Antibody Fv mutations against a bacterial anti-sigma factor antagonist

The starting design was an antibody Fv set against the C-terminal helix of a bacterial anti-sigma factor antagonist and a neighbouring loop. All structures and outcomes here were computed, and none was checked by experiment.

Target sequence: MEHETREVGPVSVVSLRGEVDLEHSPVARDVLLRCVRAGRHLAVDLSGVSYIDSSGIASLVEAFQESRKRGTRFSLAAVSPTAMRVFELARLDRVFTIHDRLEDALADGA

Starting design: VH: QVQLQESGPGLVAPSQSLSITCTVSGFSLTSYFLNWVRQPPGKGLEWLGMIISERSAFYNSALKSRLSISKDNSKSQVFLKMNSLHTDDTARYYCARRLQTALDYWGQGTTLTVSS VL: DIVLTQSPASLSASVGETVTITCRASGNIRNRLAWYQQKQGKSPQLLVYYADNLADGVPSRFSGSGSGTQYSLKINSLQPEDFGSYYCQHHYPKPFTFGGGTKLEIK

Folding the sequences together gives this model.
């Protein structure tokens, strides 16, 4: 799994690529929480994510819960149909704010 | 103290171009999205656009072909350019800071008159 | 583009009255609705953000409400300093359009 963080105005964009699974979810968790704990609004770009399992989902949920405690925004962008089905089965499609494009997440993120 | 101040040419002839500068202080342009809004005399507010990064902005759909918004983070300045001016572009032009999906601080505005 | 329809366009009321201004969106704006007050010759000032949150320093006689496509600004116990124009603006989706405004005149 590869990741990149960049700042766009008040929004941190974390782009993830590859598989967000048990092996890679600790890194994803740390990157996401670092942004949220810094008081930044967070948009997670999932366009490069080919696979996500329960450990990857748990990392997203933890970052979301931290953002709620801090009053910052947390959203997902460009979720593949395959990953969206996983979110729907876990009933997280209505918990997360999910945008089709990263541009829309940026506009809503601050 | 958060401050925004617009400066522009005041009077411009039709078909020419507008350039207005917003200078900010009390906050960093890397931490907030800045917006441009205009108000024709005696009329309502019209959103023009929001700068996202030094090279990316969202624009009013009707004006998109004539607008360009950019910024220089190191100078704490945001720029509005508008080409092919009409007399209908006569208005007071504001820059405003966005926070929590609202415009929380506004400049005093600068008046542009487009007249022959 | 979302169109915001404000009602009424103008309103006269006496000090001490309660007034309500409405803002109807042509589509769901997900509570990303702000209200501004503009006194003559001045810049707009934020009153309400995210449909129902009062901005810092705004008197508690102001309140916002609504969801989906229907939003309202209520002013209880109208004061002389409340006259001026009121605008709604949405922030979802782009472009972030304003309503047409409501002019509030004090009798």
């Amino acid at each position: 799994m590869e990741h990149e963080t960049r700042e766009v105005g008040p929004v941190s964009v974390v782009s993830l690529r590859g598989e967000v699974d048990l092996e890679h979810s600790p890194v994803a968790r740390d990157v996401l929480l670092r942004c949220v704990r810094a008081g930044r609004h967070l948009a997670v770009d999932l366009s490069g994510v080919s696979y996500i399992d329960s450990s990857g989902i748990a990392s997203l949920v933890e970052a979301f819960q931290e953002s709620r405690k801090r009053g910052t925004r947390f959203s997902l962008a460009a979720v593949s149909p395959t990953a969206m089905r996983v979110f729907e089965l876990a009933r997280l499609d209505r918990v997360f704010t999910i945008h089709d494009r990263l541009e829309d997440a940026l506009a809503d993120g601050a | 103290q958060v401050q925004l101040q617009e400066s522009g040419p005041g009077l411009v002839a039709p078909s020419q171009s507008l350039s207005i500068t917003c200078t900010v202080s009390g906050f960093s342009l890397t931490s907030y999205f800045l917006n441009w809004v205009r108000q024709p005399p005696g009329k309502g507010l019209e959103w023009l656009g929001m700068i996202i990064s030094e090279r990316s902005a969202f624009y009013n759909s009707a004006l998109k072909s004539r607008l360009s918004i950019s910024k220089d983070n190191s100078k704490s300045q945001v720029f509005l350019k508008m080409n092919s001016l009409h007399t209908d572009d006569t208005a007071r032009y504001y820059c405003a800071r966005r926070l929590q999906t609202a415009l929380d601080y506004w400049g005093q505005g600068t008046t542009l008159t487009v007249s022959s | 583009d979302i169109v915001l329809t404000q009602s009424p366009a103008s309103l006269s009321a006496s000090v001490g009255e309660t007034v309500t201004i409405t803002c109807r969106a042509s589509g769901n704006i997900r509570n990303r609705l702000a209200w501004y007050q503009q006194k003559q010759g001045k810049s707009p000032q934020l009153l309400v953000y995210y449909a129902d949150n009062l901005a810092d320093g705004v008197p508690s006689r102001f309140s916002g409400s609504g969801s989906g496509t229907q939003y309202s600004l209520k002013i209880n116990s109208l004061q002389p300093e409340d006259f001026g124009s009121y605008y709604c603006q949405h922030h979802y989706p782009k472009p972030f359009t304003f309503g047409g405004g409501t002019k509030l005149e004090i009798k």

Residues are numbered sequentially along each chain, not by an antibody scheme. Binder residues are marked heavy or light, and unmarked residues belong to the target.

Heavy F33 in CDR-H1 lay against target V8, P10 and A110, the last residue of the sequence. In CDR-H2, heavy M50 met A107, and heavy F58 covered E103 and A107. In CDR-H3, heavy R98 hydrogen-bonded to the backbone of A107 and A110, while heavy T101 made a backbone-to-backbone hydrogen bond with A110. Light R32 in CDR-L1 formed a salt bridge with D108, close to the like charge of R73. In CDR-L3, light Y92 rested against D108, and light K94 sat near another positive residue, R101.

1. Heavy F33W+F58L+R98P caused a large decrease in predicted affinity relative to the starting design. The model could not place this candidate reliably, so there were no new contacts to read. Tryptophan added bulk beside V8, P10 and A110, leucine removed the ring over E103 and A107, and proline could not donate the hydrogen bonds that arginine had made. Any of these may have contributed.

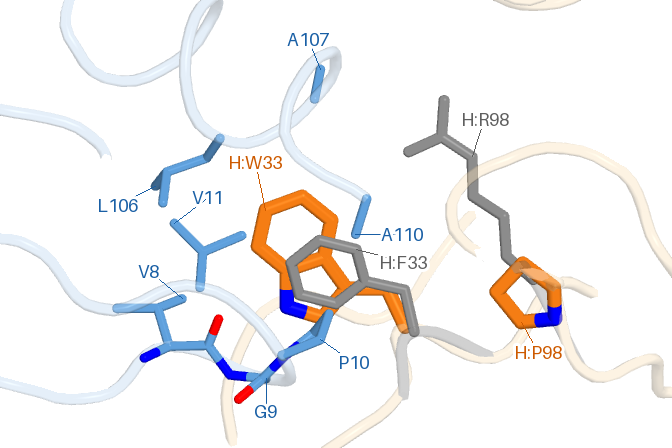
Heavy F33W and R98P laid onto the earlier pose near target V8, P10, A107 and A110, with old side chains in gray, new ones in orange and target residues in blue. Each close-up shows one of several predicted models, with close polar atoms joined by dashes; a bond that most other predictions lack is treated as absent in the text.

2. With heavy S53D, predicted affinity increased greatly. Neither serine nor aspartate at this CDR-H2 position held a steady contact with the target, but light R30 gained a hydrogen bond to the backbone of I98. The added negative charge may have acted indirectly, on the loop or on how the Fv sat, though the contacts did not show how. This candidate became the current lead.

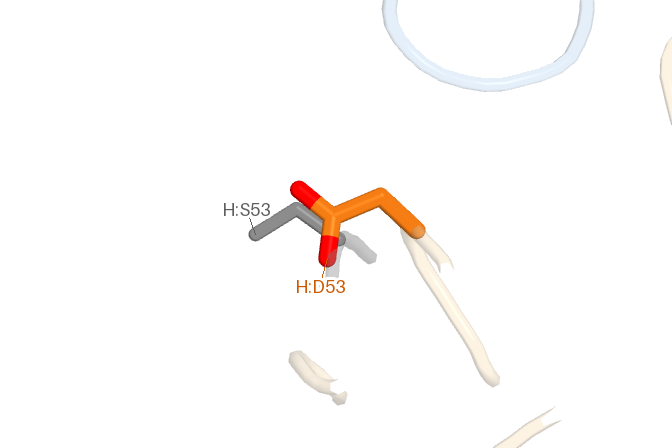
Heavy S53D, with no target residue near enough to be drawn.

3. Heavy R98Q sharply decreased predicted affinity. In the current lead, the arginine lay against A110 and hydrogen-bonded to the backbone of A107 and A110. Glutamine can also donate hydrogen bonds, but it is shorter and neutral, and the candidate had no dependable binding position. Reach or positive charge probably mattered in this setting, since the C-terminal end of a helix presents free carbonyl oxygens.

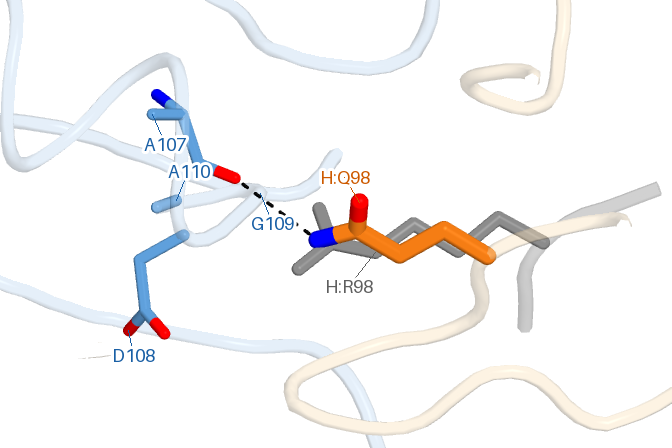
Heavy R98Q beside target A107, D108, G109 and A110.

4. Heavy F33W, this time alone, brought a steep decrease in predicted affinity. Phenylalanine had fitted against P10, V11 and A110 in the current lead, whereas the tryptophan candidate could not be docked with confidence. The larger double ring may have been too much for the space between the target's loop and its C terminus.

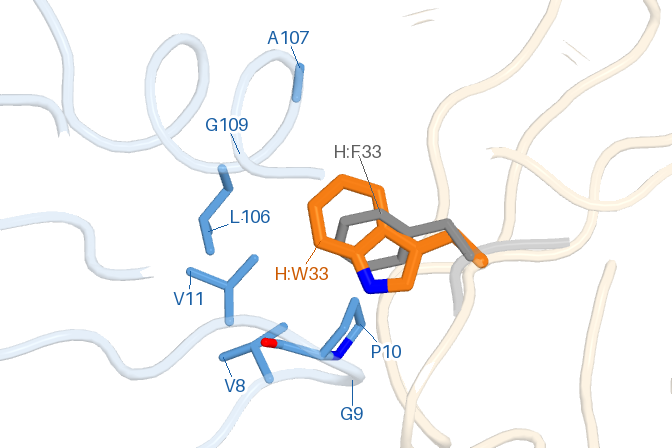
Heavy F33W overlaid on the earlier pose, with target V8, P10, V11 and L106.

5. For heavy M50Y, the decrease in predicted affinity was large. Methionine had only grazed A107, and with tyrosine the arrangement of the complex became uncertain. A slight contact need not mean spare room: a rigid ring with a polar tip may not have fitted where a flexible side chain did.

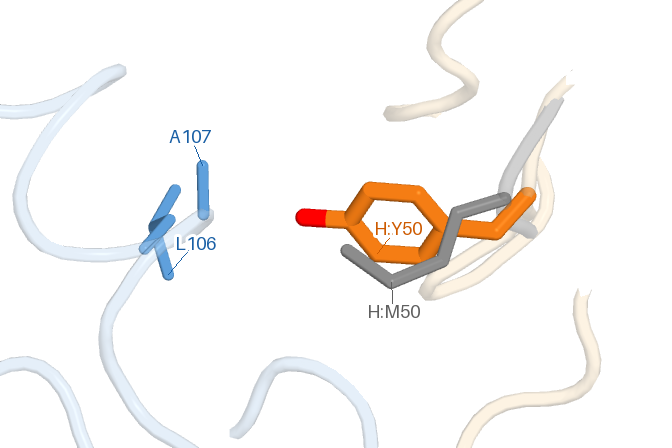
Heavy M50Y superposed on the earlier pose next to target L106 and A107.

6. Light Y92V decreased predicted affinity by a wide margin. Tyrosine had lain against H99 and D108, and the much shorter valine kept hold of neither. The hydrogen bonds from heavy R98 to A110 and from light R30 to I98 disappeared, as did the contact of light K94 with E103. Heavy F33 picked up V8 and G9, and heavy M50 settled against A107, but these gains did not compensate. The ring apparently helped to seat the whole Fv.

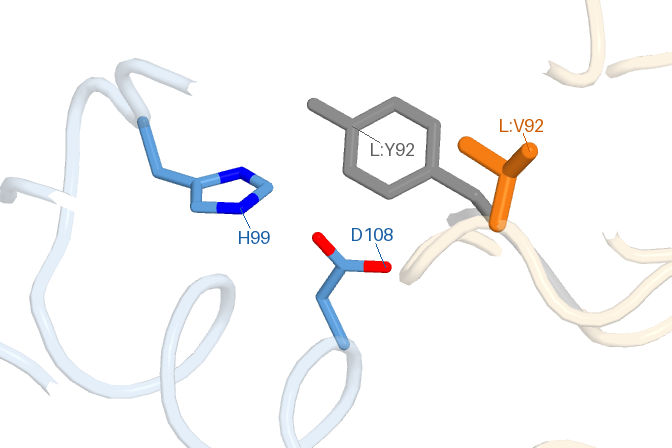
Light Y92V with target H99 and D108.

7. Predicted affinity decreased heavily with light R32E. The arginine had paired with D108 while sitting near R73, so reversing its charge could in principle have traded repulsion from R73 for attraction. It also set an acid beside D108, and no trustworthy complex emerged. The salt bridge was probably worth more than relief from R73.

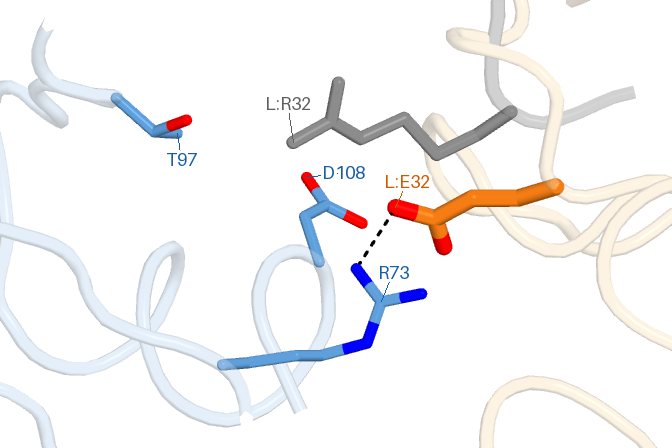
Light R32E near target R73, T97 and D108.

8. Heavy R98L produced a large decrease in predicted affinity, and the placement of the Fv was unresolved. Leucine offered a nonpolar surface for A110, but its side chain could not replace the hydrogen bonds to the backbone of A107 and A110. The exposed end of the helix likely needed a polar partner.

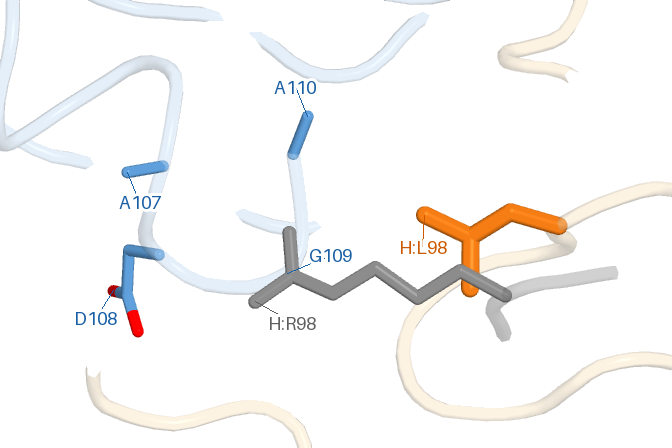
Heavy R98L alongside target A107, D108, G109 and A110.

9. Light R32F also decreased predicted affinity greatly. Phenylalanine removed the like-charge pairing with R73 without adding an acid, yet the model found no reliable fit. Both replacements tried here had given up the salt bridge to D108, which suggested that a neutral ring was no substitute for a charged partner.

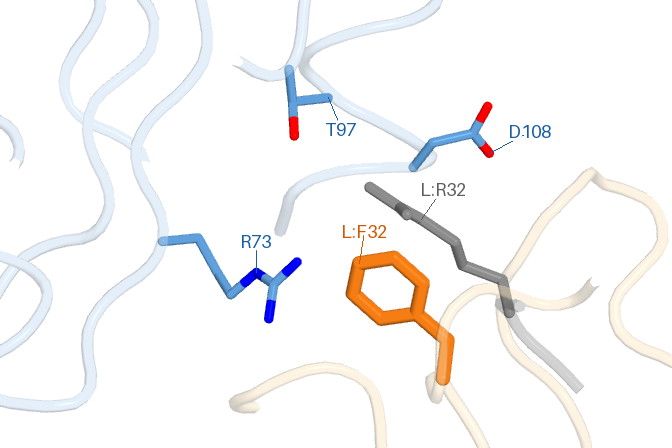
Light R32F with target R73, T97 and D108.

10. Heavy I52L+R98Q+L99V led to a steep decrease in predicted affinity. In the current lead, heavy I52 brushed V8 and G9, heavy L99 had no lasting target contact, and heavy R98 held the end of the helix. The candidate's binding position was uncertain. The glutamine was a plausible cause, given candidate 3, and the two aliphatic swaps did not offset it.

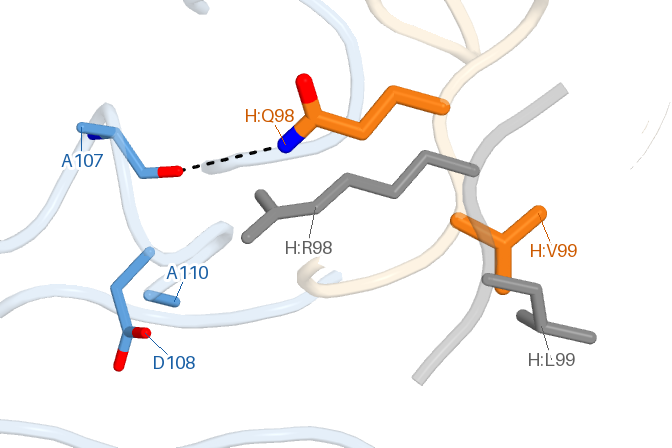
Heavy R98Q and L99V near target A107, D108 and A110.

11. Heavy L99V by itself increased predicted affinity. Leucine had made no steady contact, and valine touched A110 only lightly, which hardly explained the gain. A smaller, beta-branched residue may have steadied CDR-H3 between heavy R98 and heavy T101, both of which bonded to the target backbone. The current lead now carried heavy S53D+L99V.

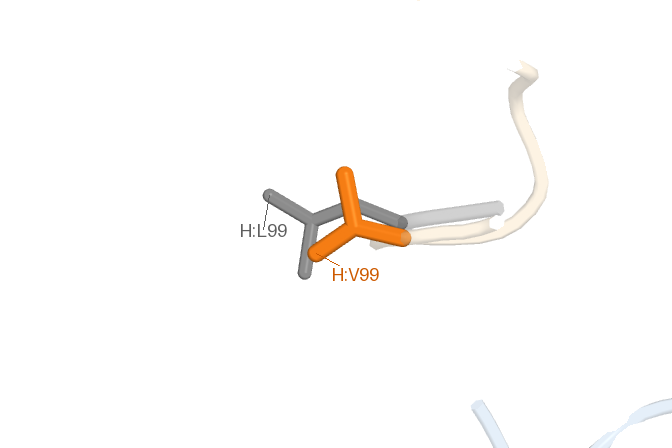
Heavy L99V, which had no target residue within drawing range.

12. Light F96M gave a decrease in predicted affinity. The CDR-L3 phenylalanine had pressed against A107, and methionine did not maintain that contact. Heavy F33 lost A110 and gained V8, while heavy Q100 came against H41 and R73, suggesting that the Fv had shifted. A flat, rigid ring seemed to cover the small alanine better than a flexible chain did.

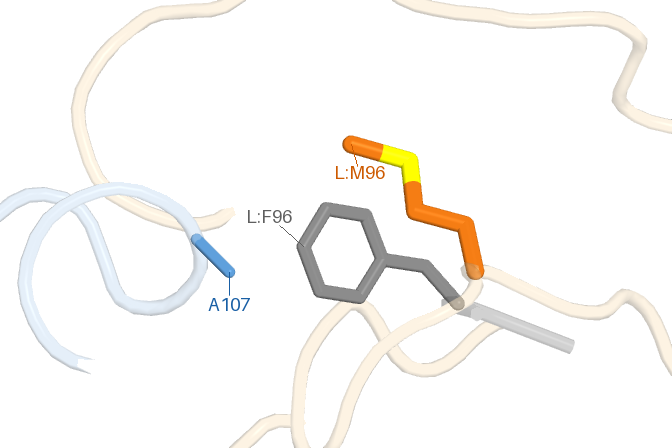
Light F96M next to target A107.

13. Heavy R98Q, now made alongside heavy V99, again decreased predicted affinity sharply. Arginine had still been bonded to the backbone of A107 and A110, and the glutamine candidate could not be positioned with any certainty. The neighbouring valine was not enough to make the shorter donor acceptable.

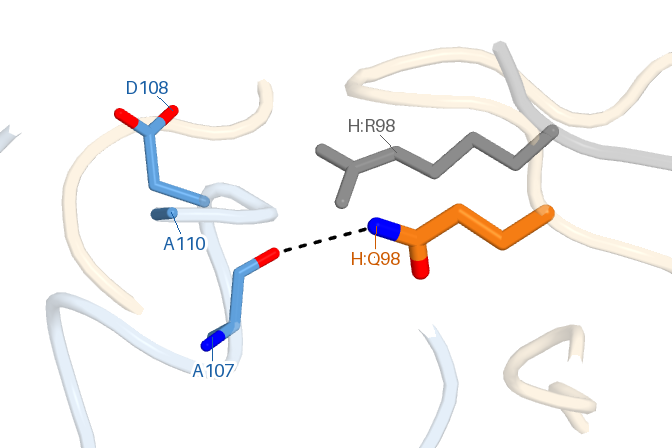
Heavy R98Q with target A107, D108 and A110.

14. Combining heavy F33M+I52T with light F96V decreased predicted affinity greatly and left no credible docking. The mutations removed one ring from P10, V11 and A110 and another from A107, and put a small polar residue where isoleucine had skimmed V8 and G9. Loss of nonpolar coverage was a likely cause, but the individual effects could not be separated.

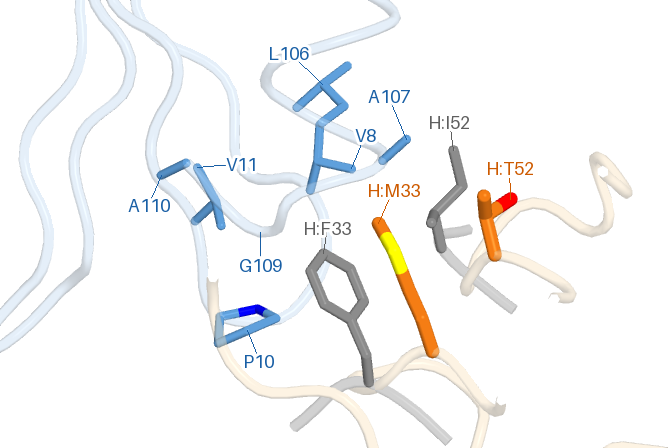
Heavy F33M and I52T among target V8, P10, V11, L106 and A110.

15. Light R32K resulted in a large decrease in predicted affinity. Like arginine, lysine formed the salt bridge with D108 and sat near R73. Heavy F33 even gained V8, and heavy M50 gained A107, so the contacts did not account for the result. Taken with the glutamate and phenylalanine candidates, it suggested that positive charge was not sufficient, and that arginine's longer reach or flat guanidinium group mattered too.

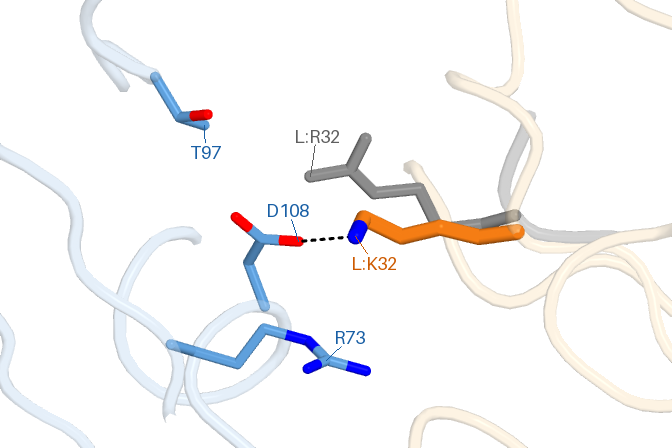
Light R32K beside target R73, T97 and D108.

16. Predicted affinity decreased steeply when heavy S31N+F33H was joined with light Y92F. Serine had just reached P10, phenylalanine had covered P10, V11 and A110, and tyrosine had met H99 and D108. The new contacts were unknown because the modelled complex was unreliable. Histidine's polar ring may have suited the nonpolar patch poorly, though the larger asparagine or the missing tyrosine hydroxyl could also have been responsible.

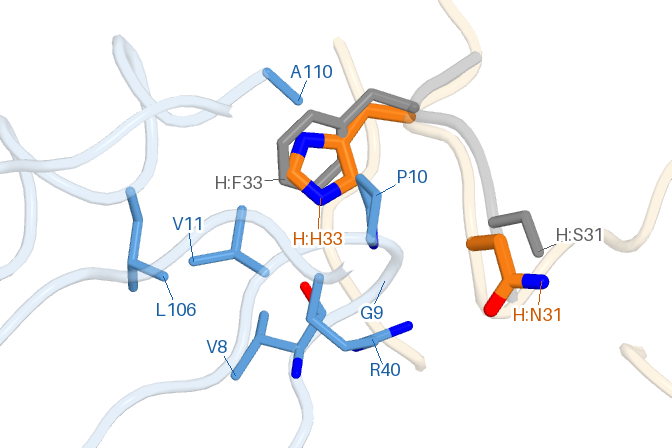
Heavy F33H and S31N placed on the earlier pose, near target V8, P10, V11 and A110.

17. Heavy I52L+F58L+R98Q increased predicted affinity and became the current lead. Heavy L52 lay against E103 and L106 on the helix, where isoleucine had only skimmed V8 and G9. Heavy L58 kept the contact with E103 but gave up A107, and heavy Q98 made the same backbone hydrogen bonds as arginine. Heavy F33 added V8 and L106, and heavy M50 closed on A107, while light Y92 no longer rested against D108, nor light K94 against E103. This sequence differed from candidate 10 only by heavy F58L, so that mutation made the difference between the two. Removing the ring may have let the helix settle within glutamine's reach, although heavy F58L was never tested alone on a lead.

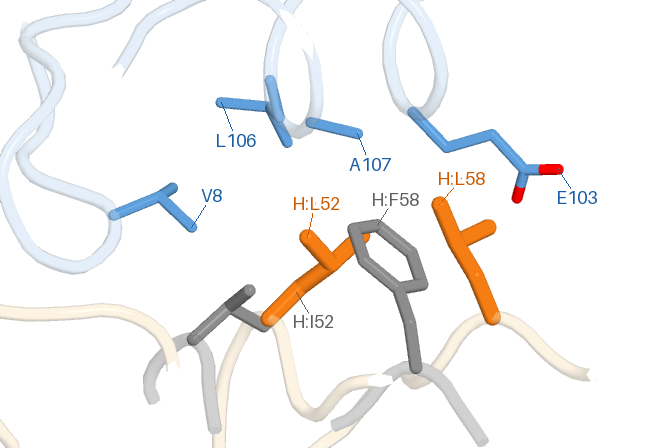
Heavy I52L and F58L with target V8, E103, L106 and A107.

Candidate 17 was the best design overall. It carried heavy I52L+S53D+F58L+R98Q+L99V with an unchanged light chain, its interface was modelled with confidence, and its predicted affinity was far above that of the starting design.

Final design: VH: QVQLQESGPGLVAPSQSLSITCTVSGFSLTSYFLNWVRQPPGKGLEWLGMILDERSALYNSALKSRLSISKDNSKSQVFLKMNSLHTDDTARYYCARQVQTALDYWGQGTTLTVSS VL: DIVLTQSPASLSASVGETVTITCRASGNIRNRLAWYQQKQGKSPQLLVYYADNLADGVPSRFSGSGSGTQYSLKINSLQPEDFGSYYCQHHYPKPFTFGGGTKLEIK

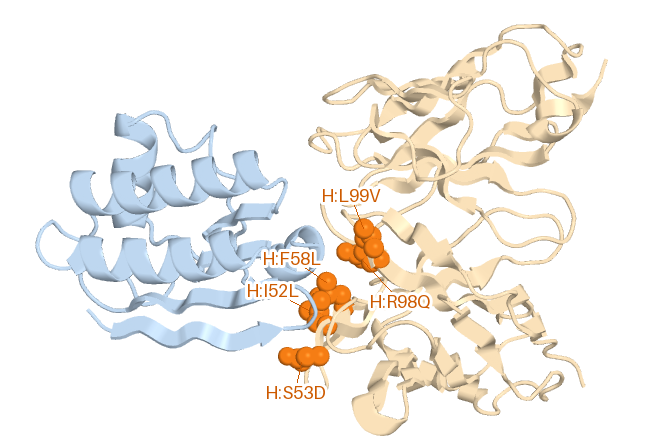
The final complex, with the target in pale blue, the binder in pale orange and the side chains that differ from the start as orange spheres.

For this target, the predictions favor close nonpolar coverage of the C-terminal helix and the adjacent loop. Phenylalanine at heavy 33 spanned V8, P10, V11, L106 and A110, while methionine at heavy 50 and phenylalanine at light 96, together with light H91, enclosed A107. Leucines at heavy 52 and 58 suited the helix face at E103, with heavy L52 also reaching L106. Aspartate at heavy 53, which ended up against V8, and valine at heavy 99 each helped, probably indirectly.

The predictions also favor specific polar partners. The backbone of A107 and A110 called for a side-chain hydrogen-bond donor at heavy 98, supported by the backbone of heavy T101. Arginine served across several backgrounds, and glutamine only with both CDR-H2 leucines present. D108 was best matched by arginine at light 32, despite nearby R73. Tyrosine at light 92 covered H99, and light K94 formed salt bridges with E103 and D104 in the final model. The changes to avoid, on this computed evidence, are added bulk at heavy 33 or 50, loss of the rings at light 92 or 96, a nonpolar side chain at heavy 98, and replacement of light R32, even by lysine.